# Designing a nanobody against ribosomal protein bS6

The target is small ribosomal subunit protein bS6 from Bacillota.

Target sequence: MNDYETMLVFRPDIEDEKREALIERLKSVIGEGSQFSVDNWGLRKLAYEINDYPEGYYSLIEFKSEPDVIKEITRVCRISDILLRYMTIAKEN

Starting nanobody, numbered sequentially along the chain: EVQLVESGGGLVQPGRSLTLSCAASGFTGETLMMGWYRQAPGKQRELVAAIIFDDPIYIDSVRGRFTISRDNAKNSIYLQMNSLRPEDTALYYCARKVRYPGEEVASDYWGQGTQVTVSS

Nothing here is measured in a laboratory: every structure and every effect is a computational prediction.

## Candidate 1: p.Leu32Asp

As a result of p.Leu32Asp, predicted affinity decreases relative to the starting design, which remains the baseline. Binder Leu32, in CDR1, rests against target Met87. The aspartate variant has no reliable bound structure, but a charged carboxylate is probably a poor partner for that nonpolar side chain.

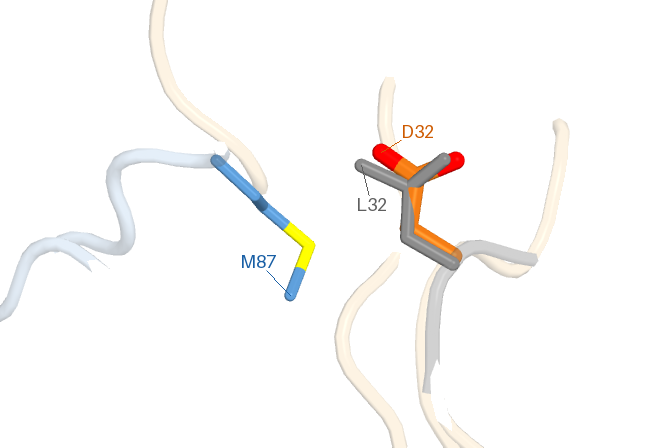
The p.Leu32Asp substitution beside target Met87, with the old side chain gray, the new one orange and the target blue. Only one of the repeated predictions is pictured each time, with dashes for its possible hydrogen bonds; the text goes by what most predictions agree on, which may be fewer bonds.

## Candidate 2: p.Phe53Leu

With p.Phe53Leu in place, predicted binding falls sharply. Binder Phe53, in CDR2, lies against target Arg85 and Met87, and the variant cannot be placed with confidence. Leucine is also hydrophobic, so the size or flat face of the ring seems to matter. Phe53 stays.

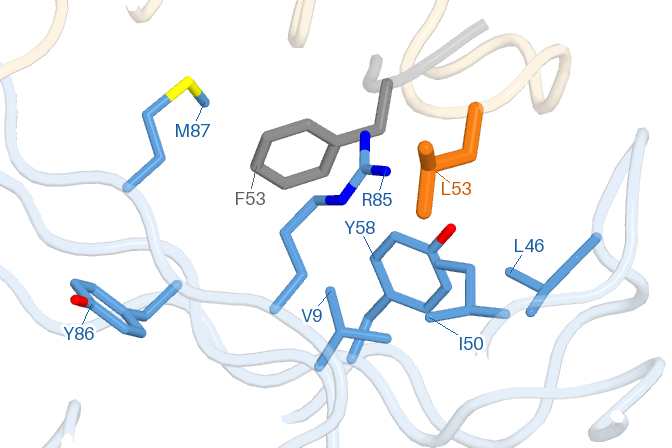
The p.Phe53Leu substitution among target residues including Val9, Arg85, Tyr86 and Met87.

## Candidate 3: p.Glu104Tyr/p.Ala106Ile

The pair p.Glu104Tyr/p.Ala106Ile is predicted to render the binder much less sticky toward the target, and is set aside. In the baseline's CDR3, Glu104 hydrogen-bonds to target Thr74, on a helix. Binder Ala106 touches target Ile89 and pairs its backbone with those of Thr88 and Ala90, on a strand. The variant's arrangement is uncertain, and either larger side chain could be responsible.

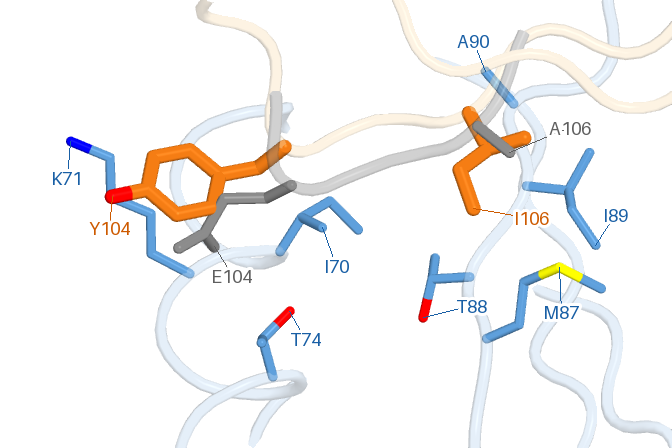
The p.Glu104Tyr/p.Ala106Ile pair near target Thr74, Thr88, Ile89 and Ala90.

## Candidate 4: p.Glu104Asp/p.Asp108His

If we introduce p.Glu104Asp/p.Asp108His, we see looser predicted binding, so the baseline stands. The shorter aspartate may struggle to reach target Thr74, while histidine puts a ring where binder Asp108, also in CDR3, meets target Ile89. No dependable complex emerges, and the two effects cannot be separated.

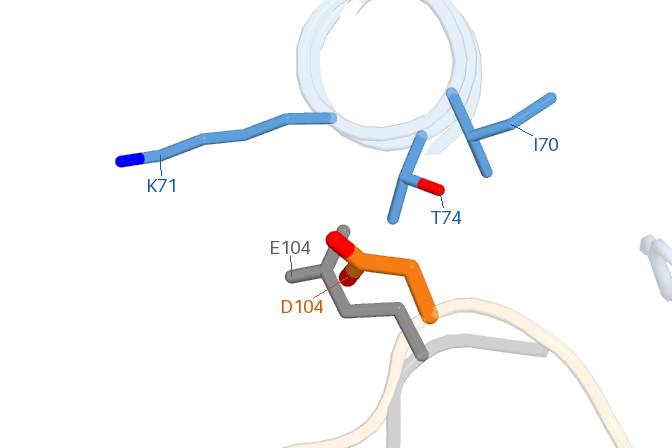
The p.Glu104Asp substitution with target Ile70, Lys71 and Thr74.

## Candidate 5: p.Glu104Gln/p.Ala106Ser

The binder with p.Glu104Gln/p.Ala106Ser is a much weaker predicted hit than the baseline, and is dropped. Glutamine removes the charge near target Thr74, and serine adds a hydroxyl beside the target's nonpolar Ile89. The new contacts are unknown, but this stretch of CDR3 appears sensitive even to modest changes.

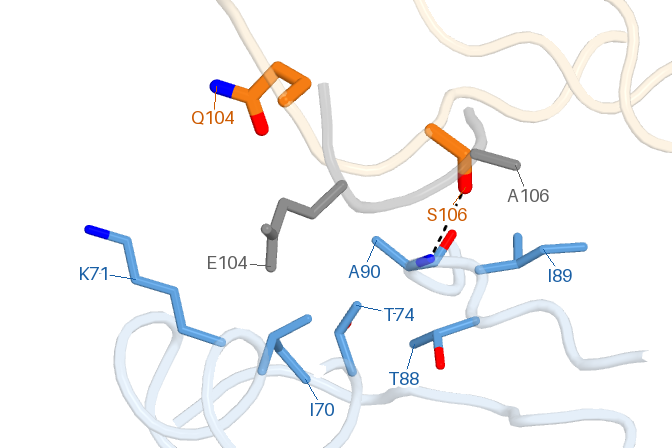
The p.Glu104Gln/p.Ala106Ser pair near target Thr74, Thr88, Ile89 and Ala90.

## Candidate 6: p.Asp108Glu

As a result of p.Asp108Glu, predicted affinity increases. Binder Glu108 keeps the contact with target Ile89, reaches Lys91 and Glu92, and hydrogen-bonds to the backbone of Glu92. The charge is unchanged, so the extra methylene's reach is the likely benefit. Elsewhere, binder Phe53 gains contact with target Tyr86, and binder Glu104 with target Lys71. This candidate becomes the baseline.

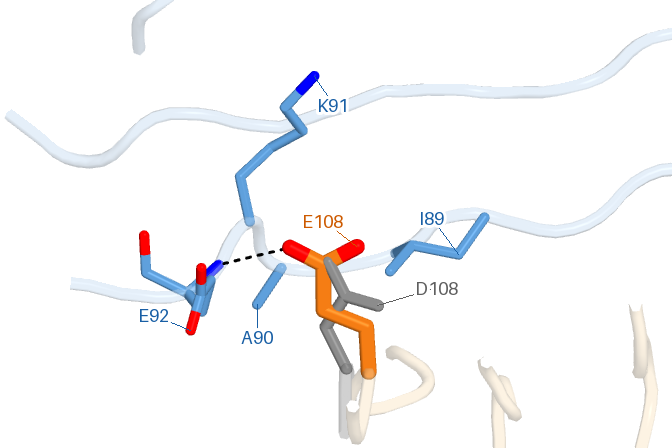
The p.Asp108Glu substitution with target Ile89, Ala90, Lys91 and Glu92.

## Candidate 7: p.Phe53Trp

With p.Phe53Trp in place, predicted binding rises. Tryptophan meets the same target residues as phenylalanine: Val9, Arg85, Tyr86 and Met87. Its broader ring may cover this strand surface more fully. Although binder Met33 loses touch with target Met87, and binder Val105 with target Ile70, Trp53 is carried forward.

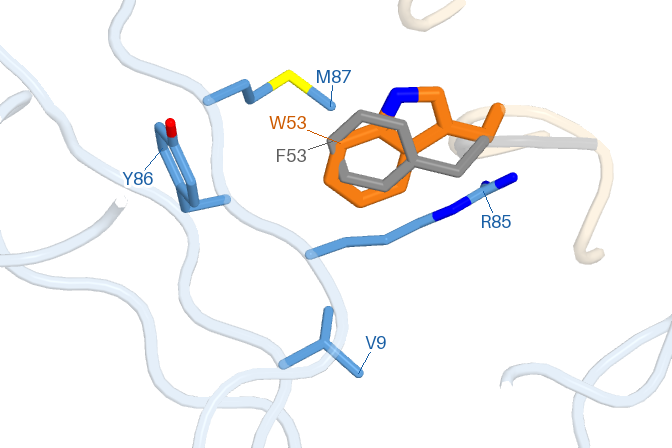
The p.Phe53Trp substitution with target Val9, Arg85, Tyr86 and Met87.

## Candidate 8: p.Leu32Arg/p.Asp55Arg

In the prediction, p.Leu32Arg/p.Asp55Arg renders the binder less sticky toward the target. Binder Arg32 still touches target Met87. In CDR2, Asp55 contacts target Leu46 and Ala47 and hydrogen-bonds to the Ala47 backbone and target Tyr58; arginine trades all this for packing and a backbone hydrogen bond at target Lys45.

Binder Trp53 gains target Met7, but binder Asp54 leaves target Tyr48, and the binder's own Tyr58 loses its backbone hydrogen bond to target Arg44. Disruption of CDR2 is a plausible cause, though neither substitution is tested alone. Neither is kept.

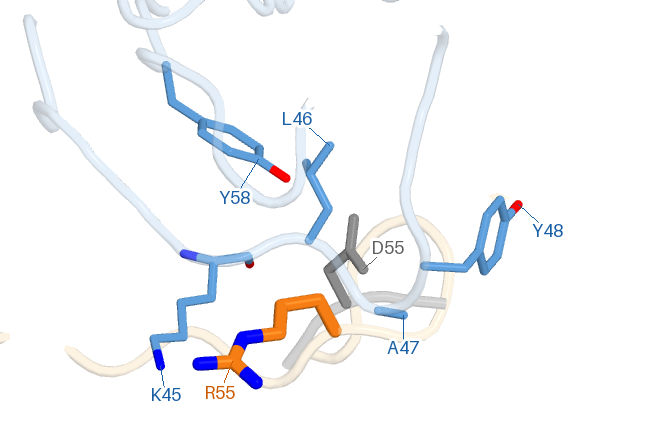
The p.Asp55Arg substitution with target Lys45, Leu46, Ala47, Tyr48 and Tyr58.

## Candidate 9: p.Asp55Phe

If we introduce p.Asp55Phe, we see much looser predicted binding. The ring lies against target Arg44 and Lys45 and cannot replace aspartate's hydrogen bonds to Ala47 and Tyr58. Binder Ile57 also parts from target Tyr58, and binder Tyr58 loses its bond to target Arg44. The site seems to favor a small hydrogen-bond acceptor, and Asp55 stays.

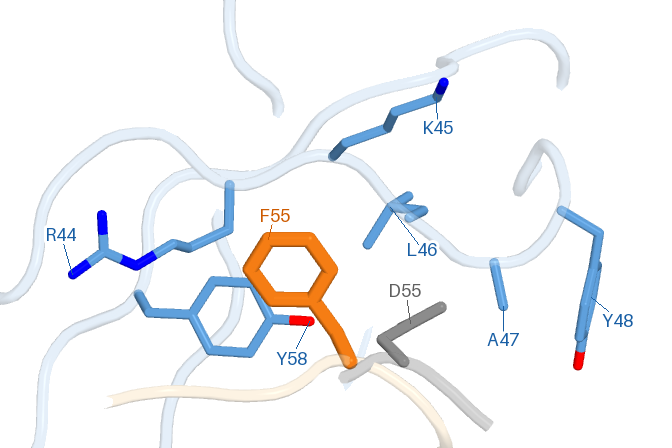
The p.Asp55Phe substitution with target Arg44 through Tyr48 and Tyr58.

## Candidate 10: p.Trp53Glu/p.Asp54Ile

The binder with p.Trp53Glu/p.Asp54Ile is a far weaker predicted hit than the baseline. Glutamate replaces the ring covering target Val9 and Met87, while isoleucine replaces the CDR2 aspartate touching target Tyr48. Lost aromatic packing is a reasonable suspect, but there is no trustworthy bound structure and either change may contribute. Both are discarded.

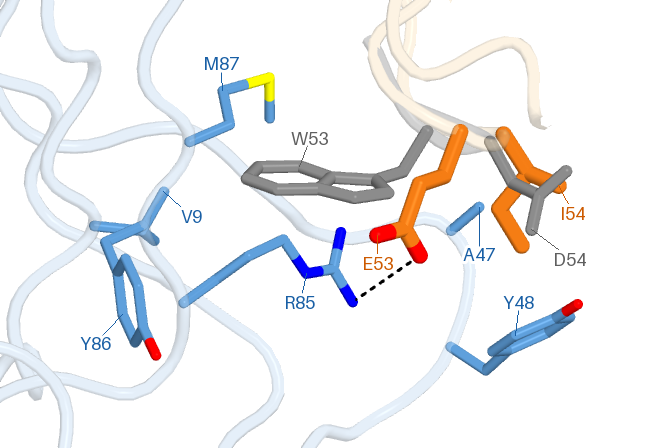
The p.Trp53Glu/p.Asp54Ile pair near target Val9, Tyr48, Arg85 and Met87.

## Candidate 11: p.Met34Gln/p.Glu108Ser

After p.Met34Gln/p.Glu108Ser, predicted affinity roughly holds, and the baseline is unchanged. Binder position 34, in CDR1, makes no consistent target contact with either side chain. Ser108 hydrogen-bonds to the target backbone at Ala90 instead of Glu92 and gives up contact with Lys91.

Binder Glu104 gains packing with target Thr74, and binder Val105 with target Tyr4 and Ile70. These gains may be offset by three losses: the salt bridge from binder Lys97 to target Glu5, the contact of binder Ile57 with target Tyr58, and the bond from binder Tyr58 to target Arg44.

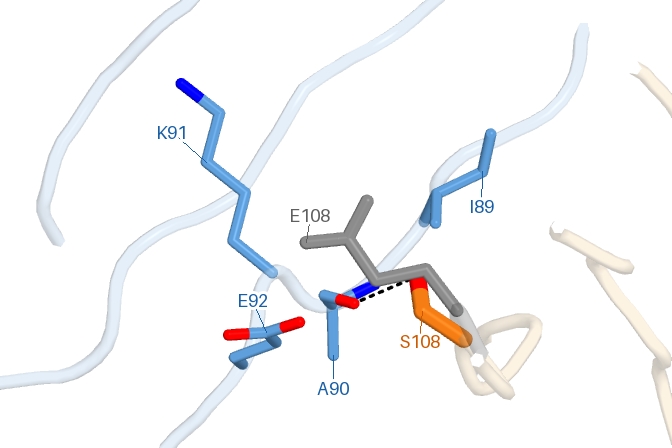
The p.Glu108Ser substitution with target Ile89, Ala90, Lys91 and Glu92.

## Candidate 12: p.Trp53Asp/p.Ile57Trp

With p.Trp53Asp/p.Ile57Trp in place, predicted binding falls steeply, and the pair is rejected. CDR2 loses its large ring at position 53 and gains one where Ile57 fits against target Trp41, Arg44 and Tyr58. Lost packing and crowding are both possible, but the complex is too uncertain to distinguish them.

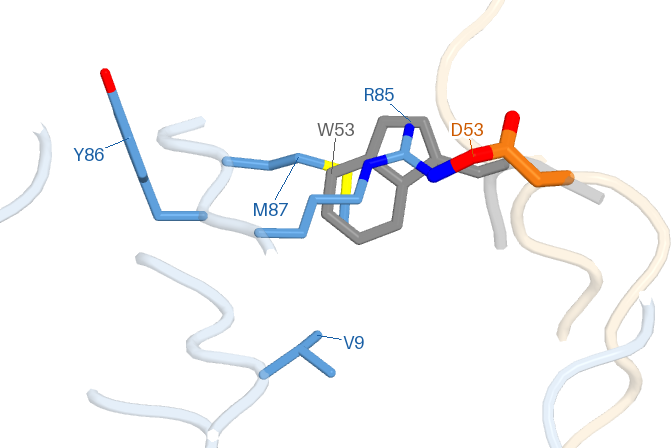
The p.Trp53Asp substitution with target Val9, Arg85, Tyr86 and Met87.

## Candidate 13: p.Trp53Asp

On its own, p.Trp53Asp is predicted to render the binder far less sticky toward the target, with no well-defined complex. This substitution thus suffices for a large loss, leaving the effect of Trp57 unknown. Any attraction to target Arg85 apparently cannot replace a broad ring over Val9 and Met87. Trp53 stays.

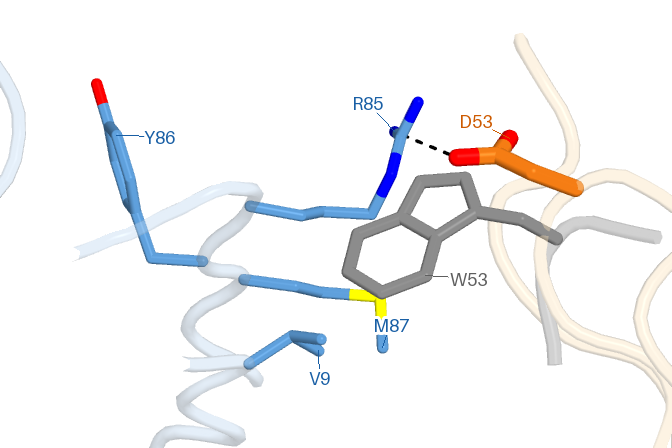
The p.Trp53Asp substitution beside target Val9, Arg85, Tyr86 and Met87.

## Candidate 14: p.Met33Val/p.Ala106Val

If we introduce p.Met33Val/p.Ala106Val, we see tighter predicted binding. In CDR1, Val33 touches target Met87, whereas the baseline's Met33 has no stable contact. Binder Val106 preserves the backbone pairing with target Thr88 and Ala90 and extends its packing from Ile89 to Met87 and Thr88. Valine's compact, strand-favoring shape plausibly suits this surface, though neither substitution can be credited alone.

Binder Trp53 also gains target Met7, binder Val105 exchanges target Thr88 for Ile70 and Ile89, and binder Tyr58 loses its bond to target Arg44. Both valines join the baseline.

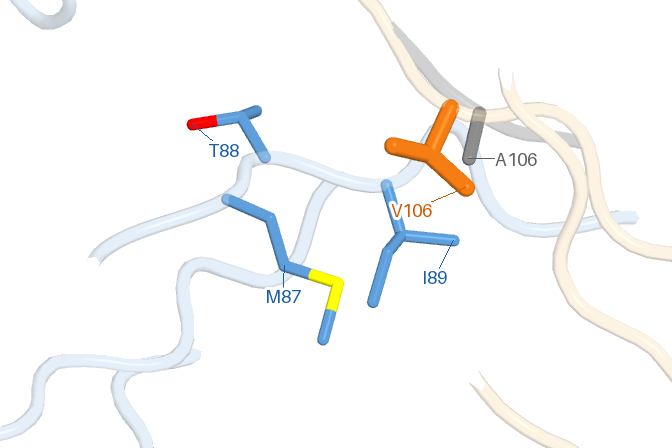
The p.Ala106Val substitution with target Met87, Thr88 and Ile89.

## Candidate 15: p.Met34Gln/p.Glu108Ser

The binder with p.Met34Gln/p.Glu108Ser, now alongside the two valines, is a stronger predicted hit than the baseline, and replaces it. Gln34 again has no lasting target contact. Ser108 bonds to the backbone of target Ala90 and keeps touching Lys91, giving up Ile89 and Glu92.

Unlike in candidate 11, nothing is lost elsewhere, and the salt bridge from binder Lys97 to target Glu5 survives. This may explain why the same pair is neutral in one background and helpful in another.

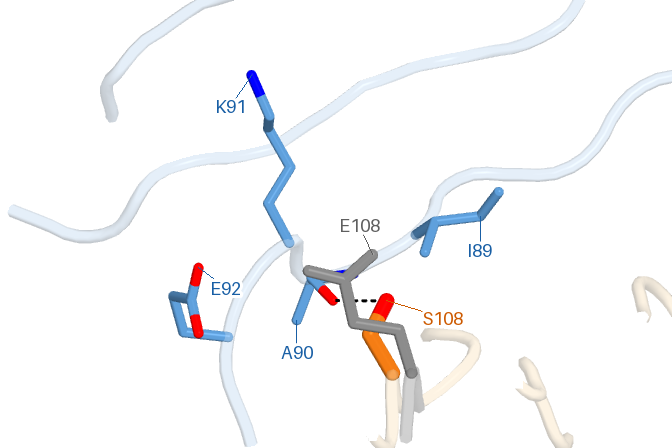
The p.Glu108Ser substitution beside target Ile89, Ala90, Lys91 and Glu92.

## Candidate 16: p.Val106His

As a result of p.Val106His, predicted affinity decreases greatly, so Val106 stays. The variant has no reliable placement. A larger, polar ring probably fits poorly against target Met87, Thr88 and Ile89 and may disturb the backbone pairing.

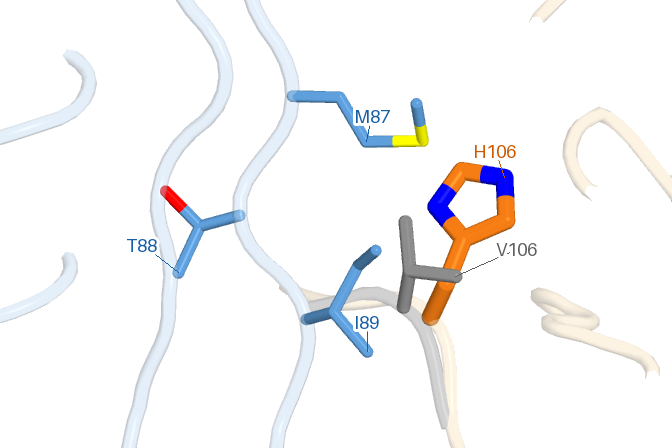
The p.Val106His substitution with target Met87, Thr88 and Ile89.

## The final design and what the target favors

Candidate 15 is the best design, carrying p.Met33Val/p.Met34Gln/p.Phe53Trp/p.Ala106Val/p.Asp108Ser. Its interface is confidently modelled, and its predicted binding is far better than that of the starting design.

Final sequence: EVQLVESGGGLVQPGRSLTLSCAASGFTGETLVQGWYRQAPGKQRELVAAIIWDDPIYIDSVRGRFTISRDNAKNSIYLQMNSLRPEDTALYYCARKVRYPGEEVVSSYWGQGTQVTVSS

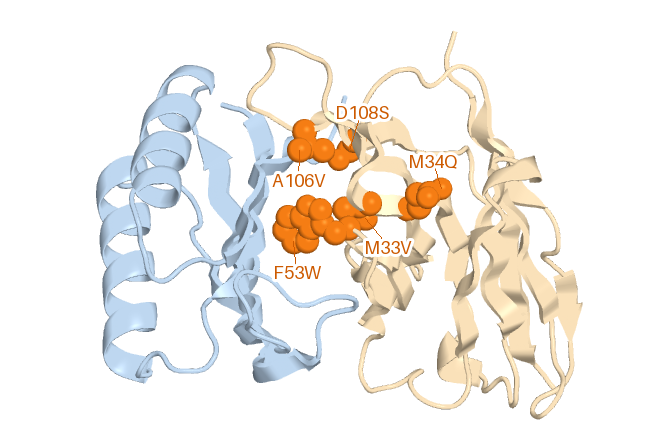
The final complex, with the target pale blue, the binder pale orange and side chains that differ from the start as orange spheres.

The predictions favor nonpolar cover around target Met87: a large aromatic at binder position 53, with tryptophan the best tried, supported by Leu32 and Val33. They also favor aspartate at 55 for its hydrogen bonds to target Ala47 and Tyr58, while binder Leu47, Ile52 and Ile57 cover target Trp41.

In CDR3, the favored design pairs its backbone with target Thr88 and Ala90 through a small nonpolar residue at 106, beside hydrophobic Val105, and retains Glu104 and the Lys97 salt bridge. Position 108 appears to benefit from hydrogen bonding to the target backbone, through glutamate or serine depending on the background.

The predictions argue against aspartate at 32, smaller or acidic residues at 53, bulky residues at 55 and histidine at 106. Replacing Glu104, or placing isoleucine or serine at 106, also calls for caution, although those changes are tested only in pairs.